Client: What surface does the binder cover on this target, a helix-turn-helix protein from Eubacteriales?

Target: MDKLGEYIRNKRKERGLSLRECARMCDISHSYLDSLEKGKDPRTNKPVSPTIDTLKKISKGLGVPINELLEAADIKTDPNHLGRTDEMEAIEEATARAEKMIADAVADDPELLEFWQELTKRDDLQLLFKQVRDLPPVTIKRIIRYIKMVEDEEADE

Starting nanobody: QVQLQESGGGLVQAGGSLRLSCAVSGSIFIFHNMGWYRQAPGKQREFVASIFSDGRIIYRDSVKGRFTISRDNAKNTVYLQMNSLKPEDTAVYYCNAIFTGFFTGVVLDDYWGQGTQVTVSS

Structure prediction before any mutation:
Amino acid sequence: MDKLGEYIRNKRKERGLSLRECARMCDISHSYLDSLEKGKDPRTNKPVSPTIDTLKKISKGLGVPINELLEAADIKTDPNHLGRTDEMEAIEEATARAEKMIADAVADDPELLEFWQELTKRDDLQLLFKQVRDLPPVTIKRIIRYIKMVEDEEADE
Amino acid sequence: QVQLQESGGGLVQAGGSLRLSCAVSGSIFIFHNMGWYRQAPGKQREFVASIFSDGRIIYRDSVKGRFTISRDNAKNTVYLQMNSLKPEDTAVYYCNAIFTGFFTGVVLDDYWGQGTQVTVSS
């Protein structure tokens, strides 16, 4: 039997969710969730291979550990996921704890909170942050001046 | 540590109203996805309503139009206003708080309250 589909269905039933409610909670389509639970696309009869982003949505919606979803999926989708190392899991856990520290730091500061919420929604801002995070302060100042030059040119037409 | 405390349960006649509250300890309440679930004796727990940190609200179909979930981030509290109560709404109601890493998808909080009894007499 499909371990991922069985796992998702069990967690859904545990929470007393209909298929439609669960799909809305996980922010995925009703038909896609049905395919995941069955392990097959009912139209093509081919195995369903969920992306990591889909598993993150299910984890967020149902409040289940992503590692349990990845483990349930490894037999069906990629045997190499069964070999996730303790080091990889430790790095993910440390990263997640840093995420919670950031949440704590911004929760009481309205300007930082607004900035953080916008950052988490915009892939272009996240990419920008990743590109600049390790730059020296003098380089950051140059970039800021460049941004101001572009803004001034647009205001002048 | 996040702790959840439900209140506002009780005995009410069919057609009546109750307002449940769930006070949540901890500084990151604004980032929690909050939910209400219920469990009647001899039955499985069932979803009632959810209000996400991003503002999405989801209701069980059988309570739409009768129940309203809301949150007050300044008080770290989530509410369930229950109107037009029916005997089949009788259950222990549980509050749930979920926090998942913004990028990692790691569940860092998954907390449940102790529950509050709601009894609706016919």

Consultant: A largely helical one. The nanobody's framework and CDR2 cover target residues R15 to M25, CDR3 spans G63 and the helix bearing A96 and K100, and CDR1 reaches L113 and W116. Numbering is sequential along each chain. All structures and binding effects here are computed and await experimental confirmation. Each variant is compared with the template, the best design so far.

Client: How do N to Y at position 96, I to F at 98 and F to V at 99 change affinity?

Consultant: They probably lower it sharply. In CDR3, N96 has no lasting contact, I98 rests on target G63, and F99 lies along target K100. The variant has no reliable pose, so crowding near G63 is only a guess.

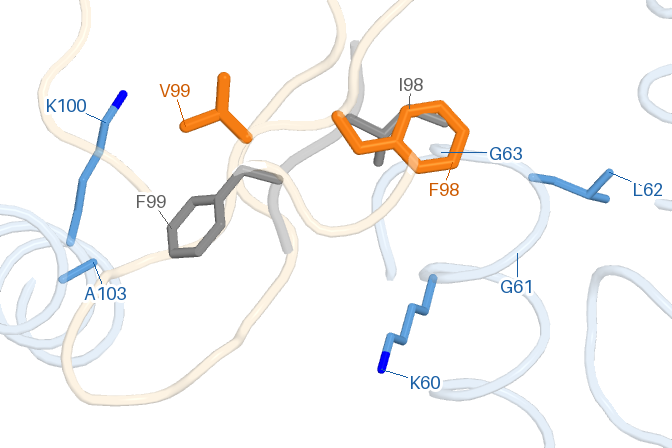
I to F at 98 and F to V at 99 on the template's pose, with old side chains gray, new ones orange and target residues, including G63 and K100, blue. In every panel, a dashed line is a polar contact in that particular model; the discussion ignores those that don't recur across predictions.

Client: How do F to L at position 31, V to T at 107 and L to S at 108 look for binding?

Consultant: Poor; predicted binding deteriorates. The pose shifts, and of the target residues F31 touches (A103, V106, L113 and W116), leucine keeps only W116. T107 adds hydrogen bonds to target S59, V64 and I66, but S108 gives up leucine's packing against A96 and K100. The polar gains apparently cannot repay the lost nonpolar contact.

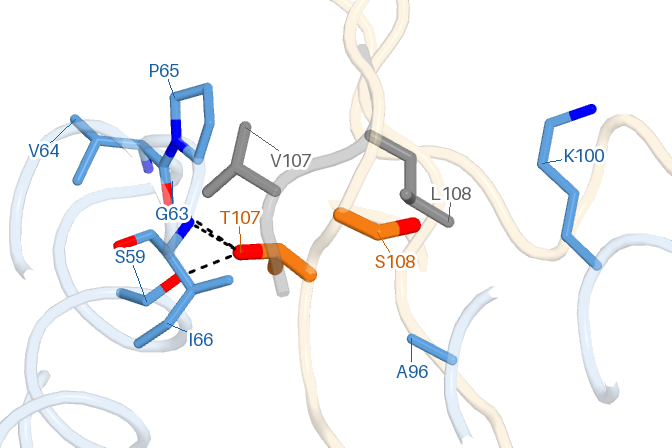
V to T at 107 and L to S at 108, near target S59, V64, I66 and A96.

Client: Is binding enhanced by R to Y at position 56, I to L at 58 and N to M at 96?

Consultant: No, it is predicted to be greatly diminished. In CDR2, R56 hydrogen-bonds to the backbone of target R24, while I58 nestles against R24 and M25. Disturbing that pair may matter, but no dependable pose emerges.

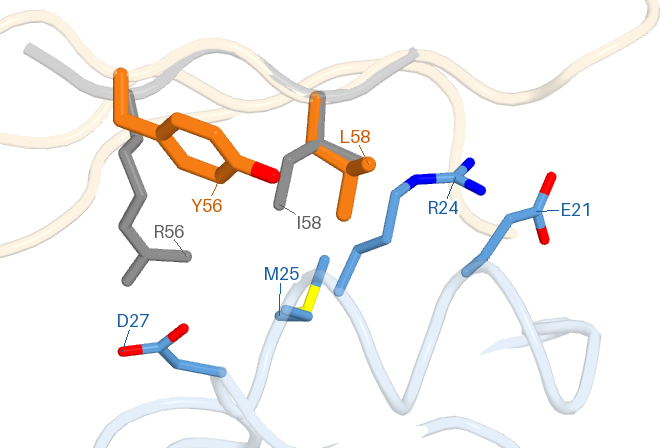
R to Y at 56 and I to L at 58 on the template's pose, near target R24 and M25.

Client: With T to G at position 104, L to T at 108 and D to E at 109, is the variant stronger or weaker?

Consultant: Much weaker, by prediction, with an uncertain pose. The template's T104 hydrogen-bonds to target E99, L108 touches A96 and K100, and D109 forms a salt bridge with K100. Glycine removes a side chain and may loosen the loop, though all three substitutions are suspects.

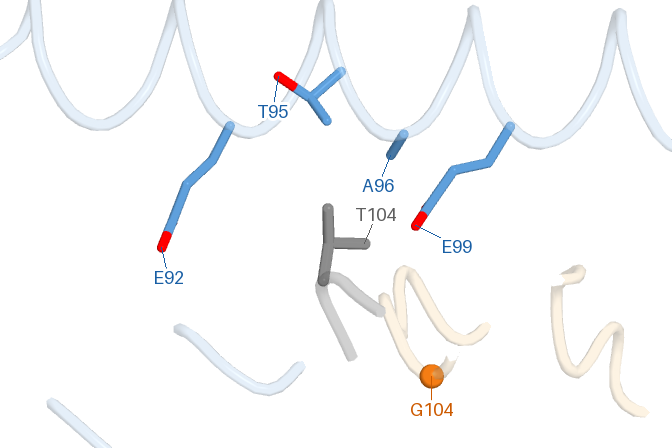
T to G at 104 on the template's pose, near target T95, A96 and E99.

Client: What happens to affinity with F to I at position 52, F to R at 103 and L to V at 108?

Consultant: It probably rises, and this variant becomes the template. The pose shifts, moving residue 108 onto target G63, V64 and P65, which may suit a compact nonpolar valine. Binder N33 gains a hydrogen bond to target K60's backbone. However, I52 only grazes target M25, and R103 trades contacts with E99, W116 and Q126 for a brush with K56. No substitution earns the credit alone.

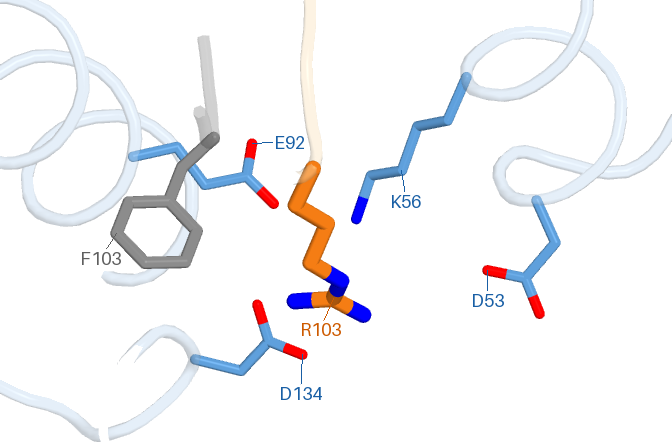
F to R at 103, with the old binder on the new pose, near target D53, K56 and E92.

Client: What is the outlook for S to M at position 27 and Y to E at 111?

Consultant: Very poor; modelled binding falls steeply. S27 skims target A103, D104 and A107, and Y111 hydrogen-bonds to K100. The variant sits differently, and neither replacement holds a contact, although glutamate could in principle pair with lysine.

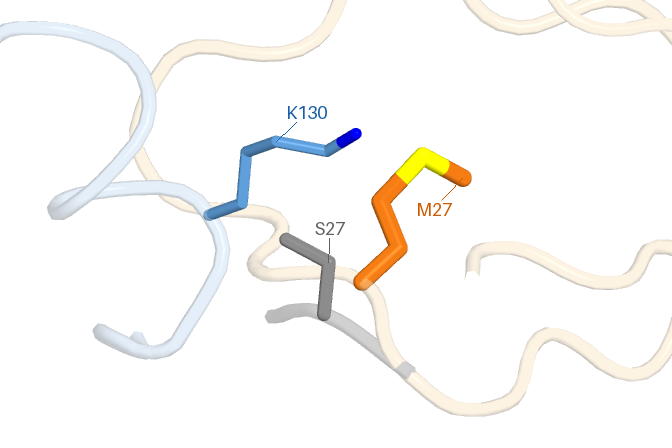
S to M at 27, with the old binder on the new pose, near target K130.

Client: Do I to V at position 98 and F to H at 99 enhance binding?

Consultant: No, it is expected to drop heavily. The shorter V98 scarcely reaches target R15 and G63, which isoleucine contacts well. H99 loses phenylalanine's hold on target E99 and K100, and the pose shifts. Both sites seem to need nonpolar reach.

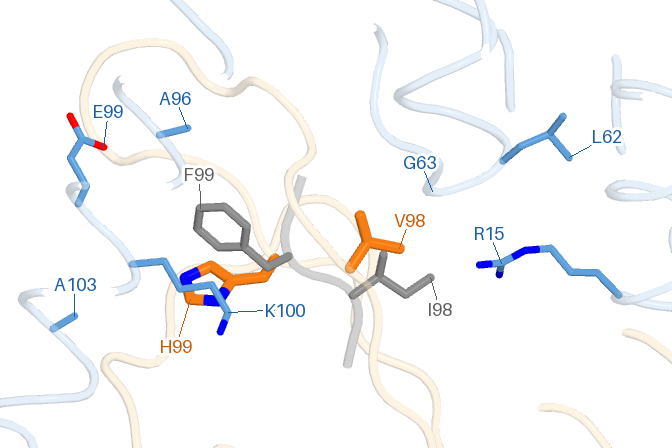
I to V at 98 and F to H at 99, near target R15, G63, E99 and K100.

Client: Stronger or weaker with F to L at position 31, F to Y at 99 and Y to A at 111?

Consultant: Far weaker in the prediction. As the pose shifts, L31 loses target W116 and only brushes A103. Y99 keeps target K100 but not E99, and A111 cannot hydrogen-bond to K100. These losses plausibly add up.

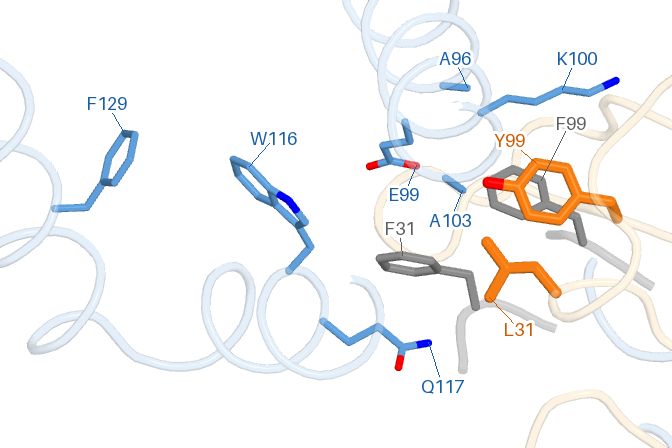
F to L at 31 and F to Y at 99, near target K100, A103 and W116.

Client: How is affinity affected by I to P at position 58, I to Q at 98 and V to A at 106?

Consultant: It probably plummets, and no pose is trustworthy. The template's I58 meets target R24 and M25, I98 meets R15 and G63, and V106 meets E92, E93 and A96. Proline restricts the backbone, glutamine is polar and alanine is small, so each could spoil packing.

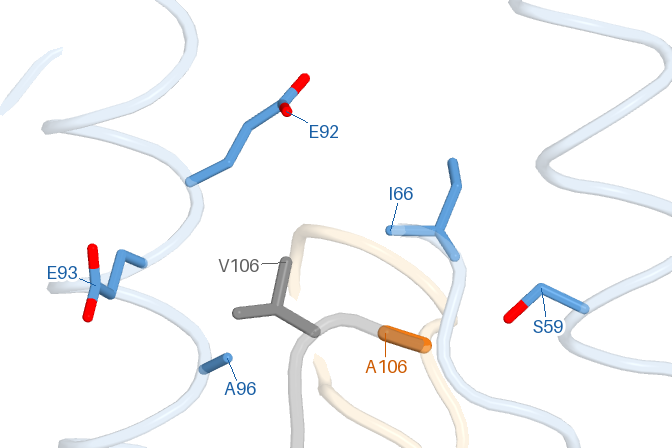
V to A at 106 on the template's pose, near target E92, E93 and A96.

Client: How do H to G at position 32, R to F at 103 and T to S at 104 look?

Consultant: Very poor for predicted binding, with no settled pose. H32 has no persistent contact, while R103 and T104 merely graze target K56 and E92, respectively. Such light contacts don't explain the loss.

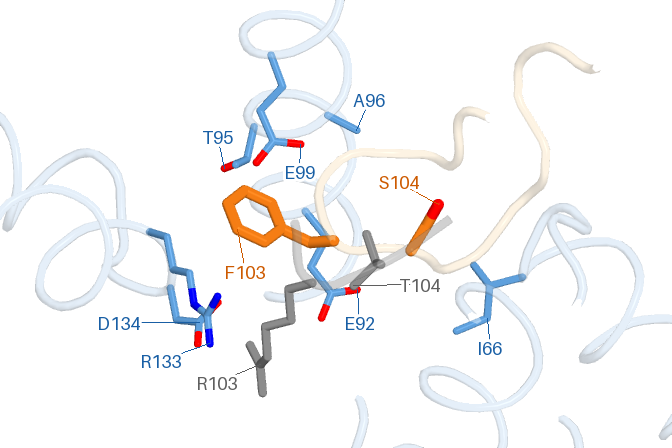
R to F at 103 and T to S at 104 on the template's pose, near target E92 and E99.

Client: Is binding enhanced by F to M at position 29 and I to Y at 30?

Consultant: Yes, in the prediction, and this is the new template. Residue 29 has no regular contact before or after. I30 just skims target T120, whereas Y30 settles against L113, plausibly a good partner for an aromatic ring. Binder H32 and S50 gain target K60 and M25, respectively, while I28 and F31 lose contacts, so tyrosine may not be the whole story.

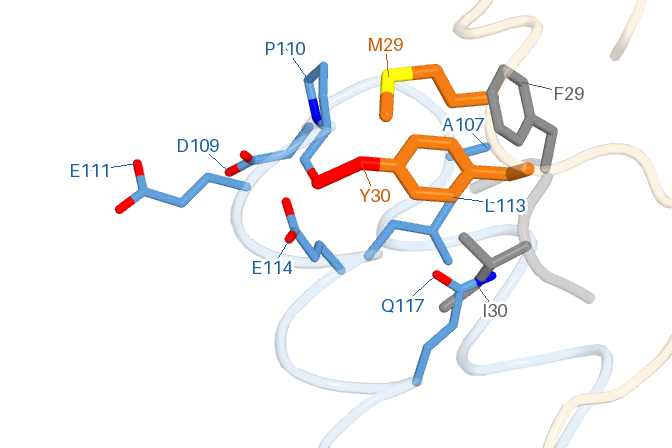
F to M at 29 and I to Y at 30, near target P110, L113 and Q117.

Client: Do G to R at position 101, V to L at 106 and D to H at 110 make a stronger binder or a weaker one?

Consultant: A much weaker one is predicted, without a credible pose. G101 and V106 only brush target E99 and I66, respectively, but D110 forms a salt bridge with R15. Histidine removes that negative charge, and the larger residues may also crowd CDR3.

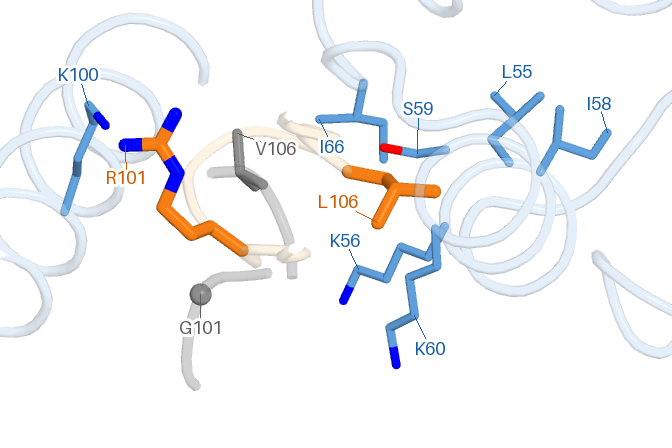
G to R at 101 and V to L at 106 on the template's pose, near target K60, I66 and K100.

Client: How do Y to F at position 30 and D to H at 110 change affinity?

Consultant: They probably cut it severely, and the pose is unresolved. Phenylalanine retains the ring that meets target L113, so losing the charge opposite R15 is the likelier cause, though the missing hydroxyl could contribute.

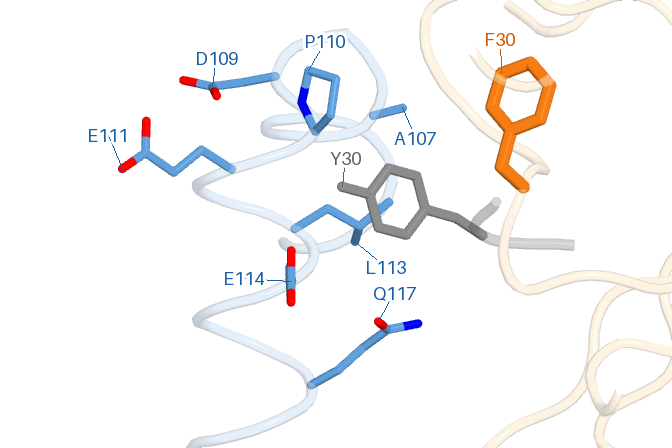
Y to F at 30 on the template's pose, near target L113 and Q117.

Client: How promising are N to L at position 33 and S to K at 50?

Consultant: Not at all; computed binding deteriorates badly. N33 lightly touches target M25 and G61, and S50 sits against M25. A long, charged lysine may not fit there, but no reliable pose shows this.

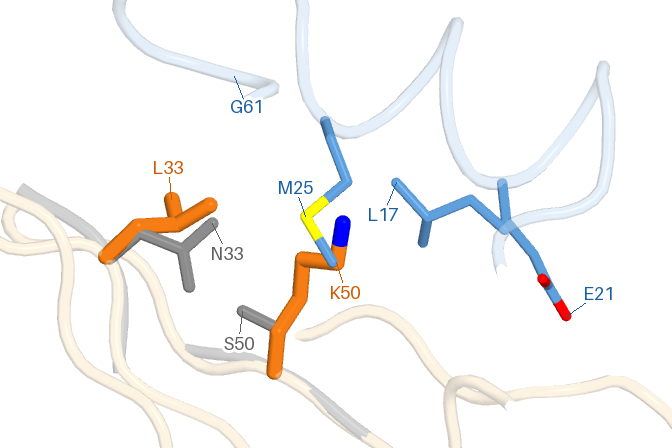
N to L at 33 and S to K at 50 on the template's pose, near target M25 and G61.

Client: Is binding improved by N to G at position 33 and R to K at 103?

Consultant: No, it is predicted to be much diminished. G33 loses asparagine's light contacts, and K103 grazes only target T120, where arginine also brushes T95 and E99. In the shifted pose, binder Y30 gains hydrogen bonds to target K100 and D104, but F47 loses its backbone bond to G16 and S50 leaves M25. That framework-side grip may count for more.

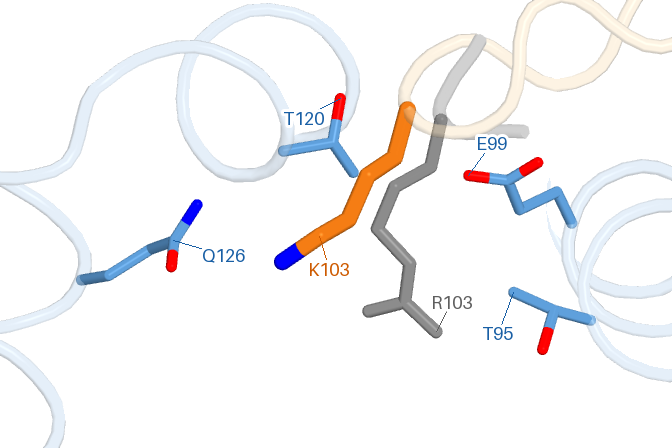
R to K at 103, near target T95, E99 and T120.

Client: Stronger or weaker with N to V at position 33, G to N at 101 and D to Y at 110?

Consultant: Far weaker, as modelled, with no convincing pose. N33 and G101 contribute only faint contacts, while tyrosine cannot replace D110's salt bridge to target R15. Every variant replacing D110 or N33 fares badly, though neither is ever changed alone.

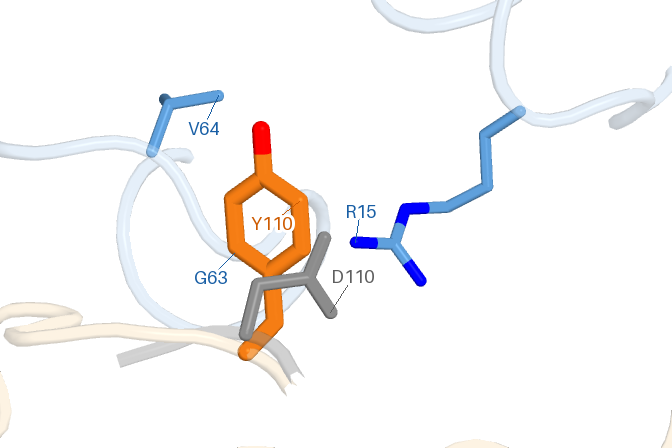
D to Y at 110 on the template's pose, near target R15, G63 and V64.

Client: Which design is best overall?

Consultant: The current template, with a confidently modelled interface and better predicted binding than the start. It carries F to M at 29, I to Y at 30, F to I at 52, F to R at 103 and L to V at 108.

Final nanobody: QVQLQESGGGLVQAGGSLRLSCAVSGSIMYFHNMGWYRQAPGKQREFVASIISDGRIIYRDSVKGRFTISRDNAKNTVYLQMNSLKPEDTAVYYCNAIFTGFRTGVVVDDYWGQGTQVTVSS

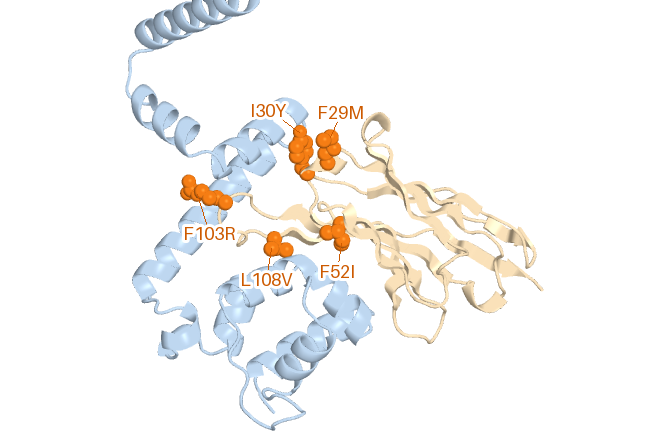
The final complex, with the target pale blue, the binder pale orange and side chains differing from the start as orange spheres.

Client: So what does this target want from a binder?

Consultant: The predictions favor compact nonpolar side chains, I98 and V108, against target G63, and aromatics, Y30 and F102, against L113 and W116, respectively. They favor acidic D109 and D110 opposite target K100 and R15. Around target R24 and M25, they favor keeping F47, a small residue at 50, R56's hydrogen bond and I58's packing.

They argue against removing the charge at 110, replacing N33, shrinking F31, or making 98, 99 or 108 more polar. Since substitutions always come in groups, each of these preferences is an inference.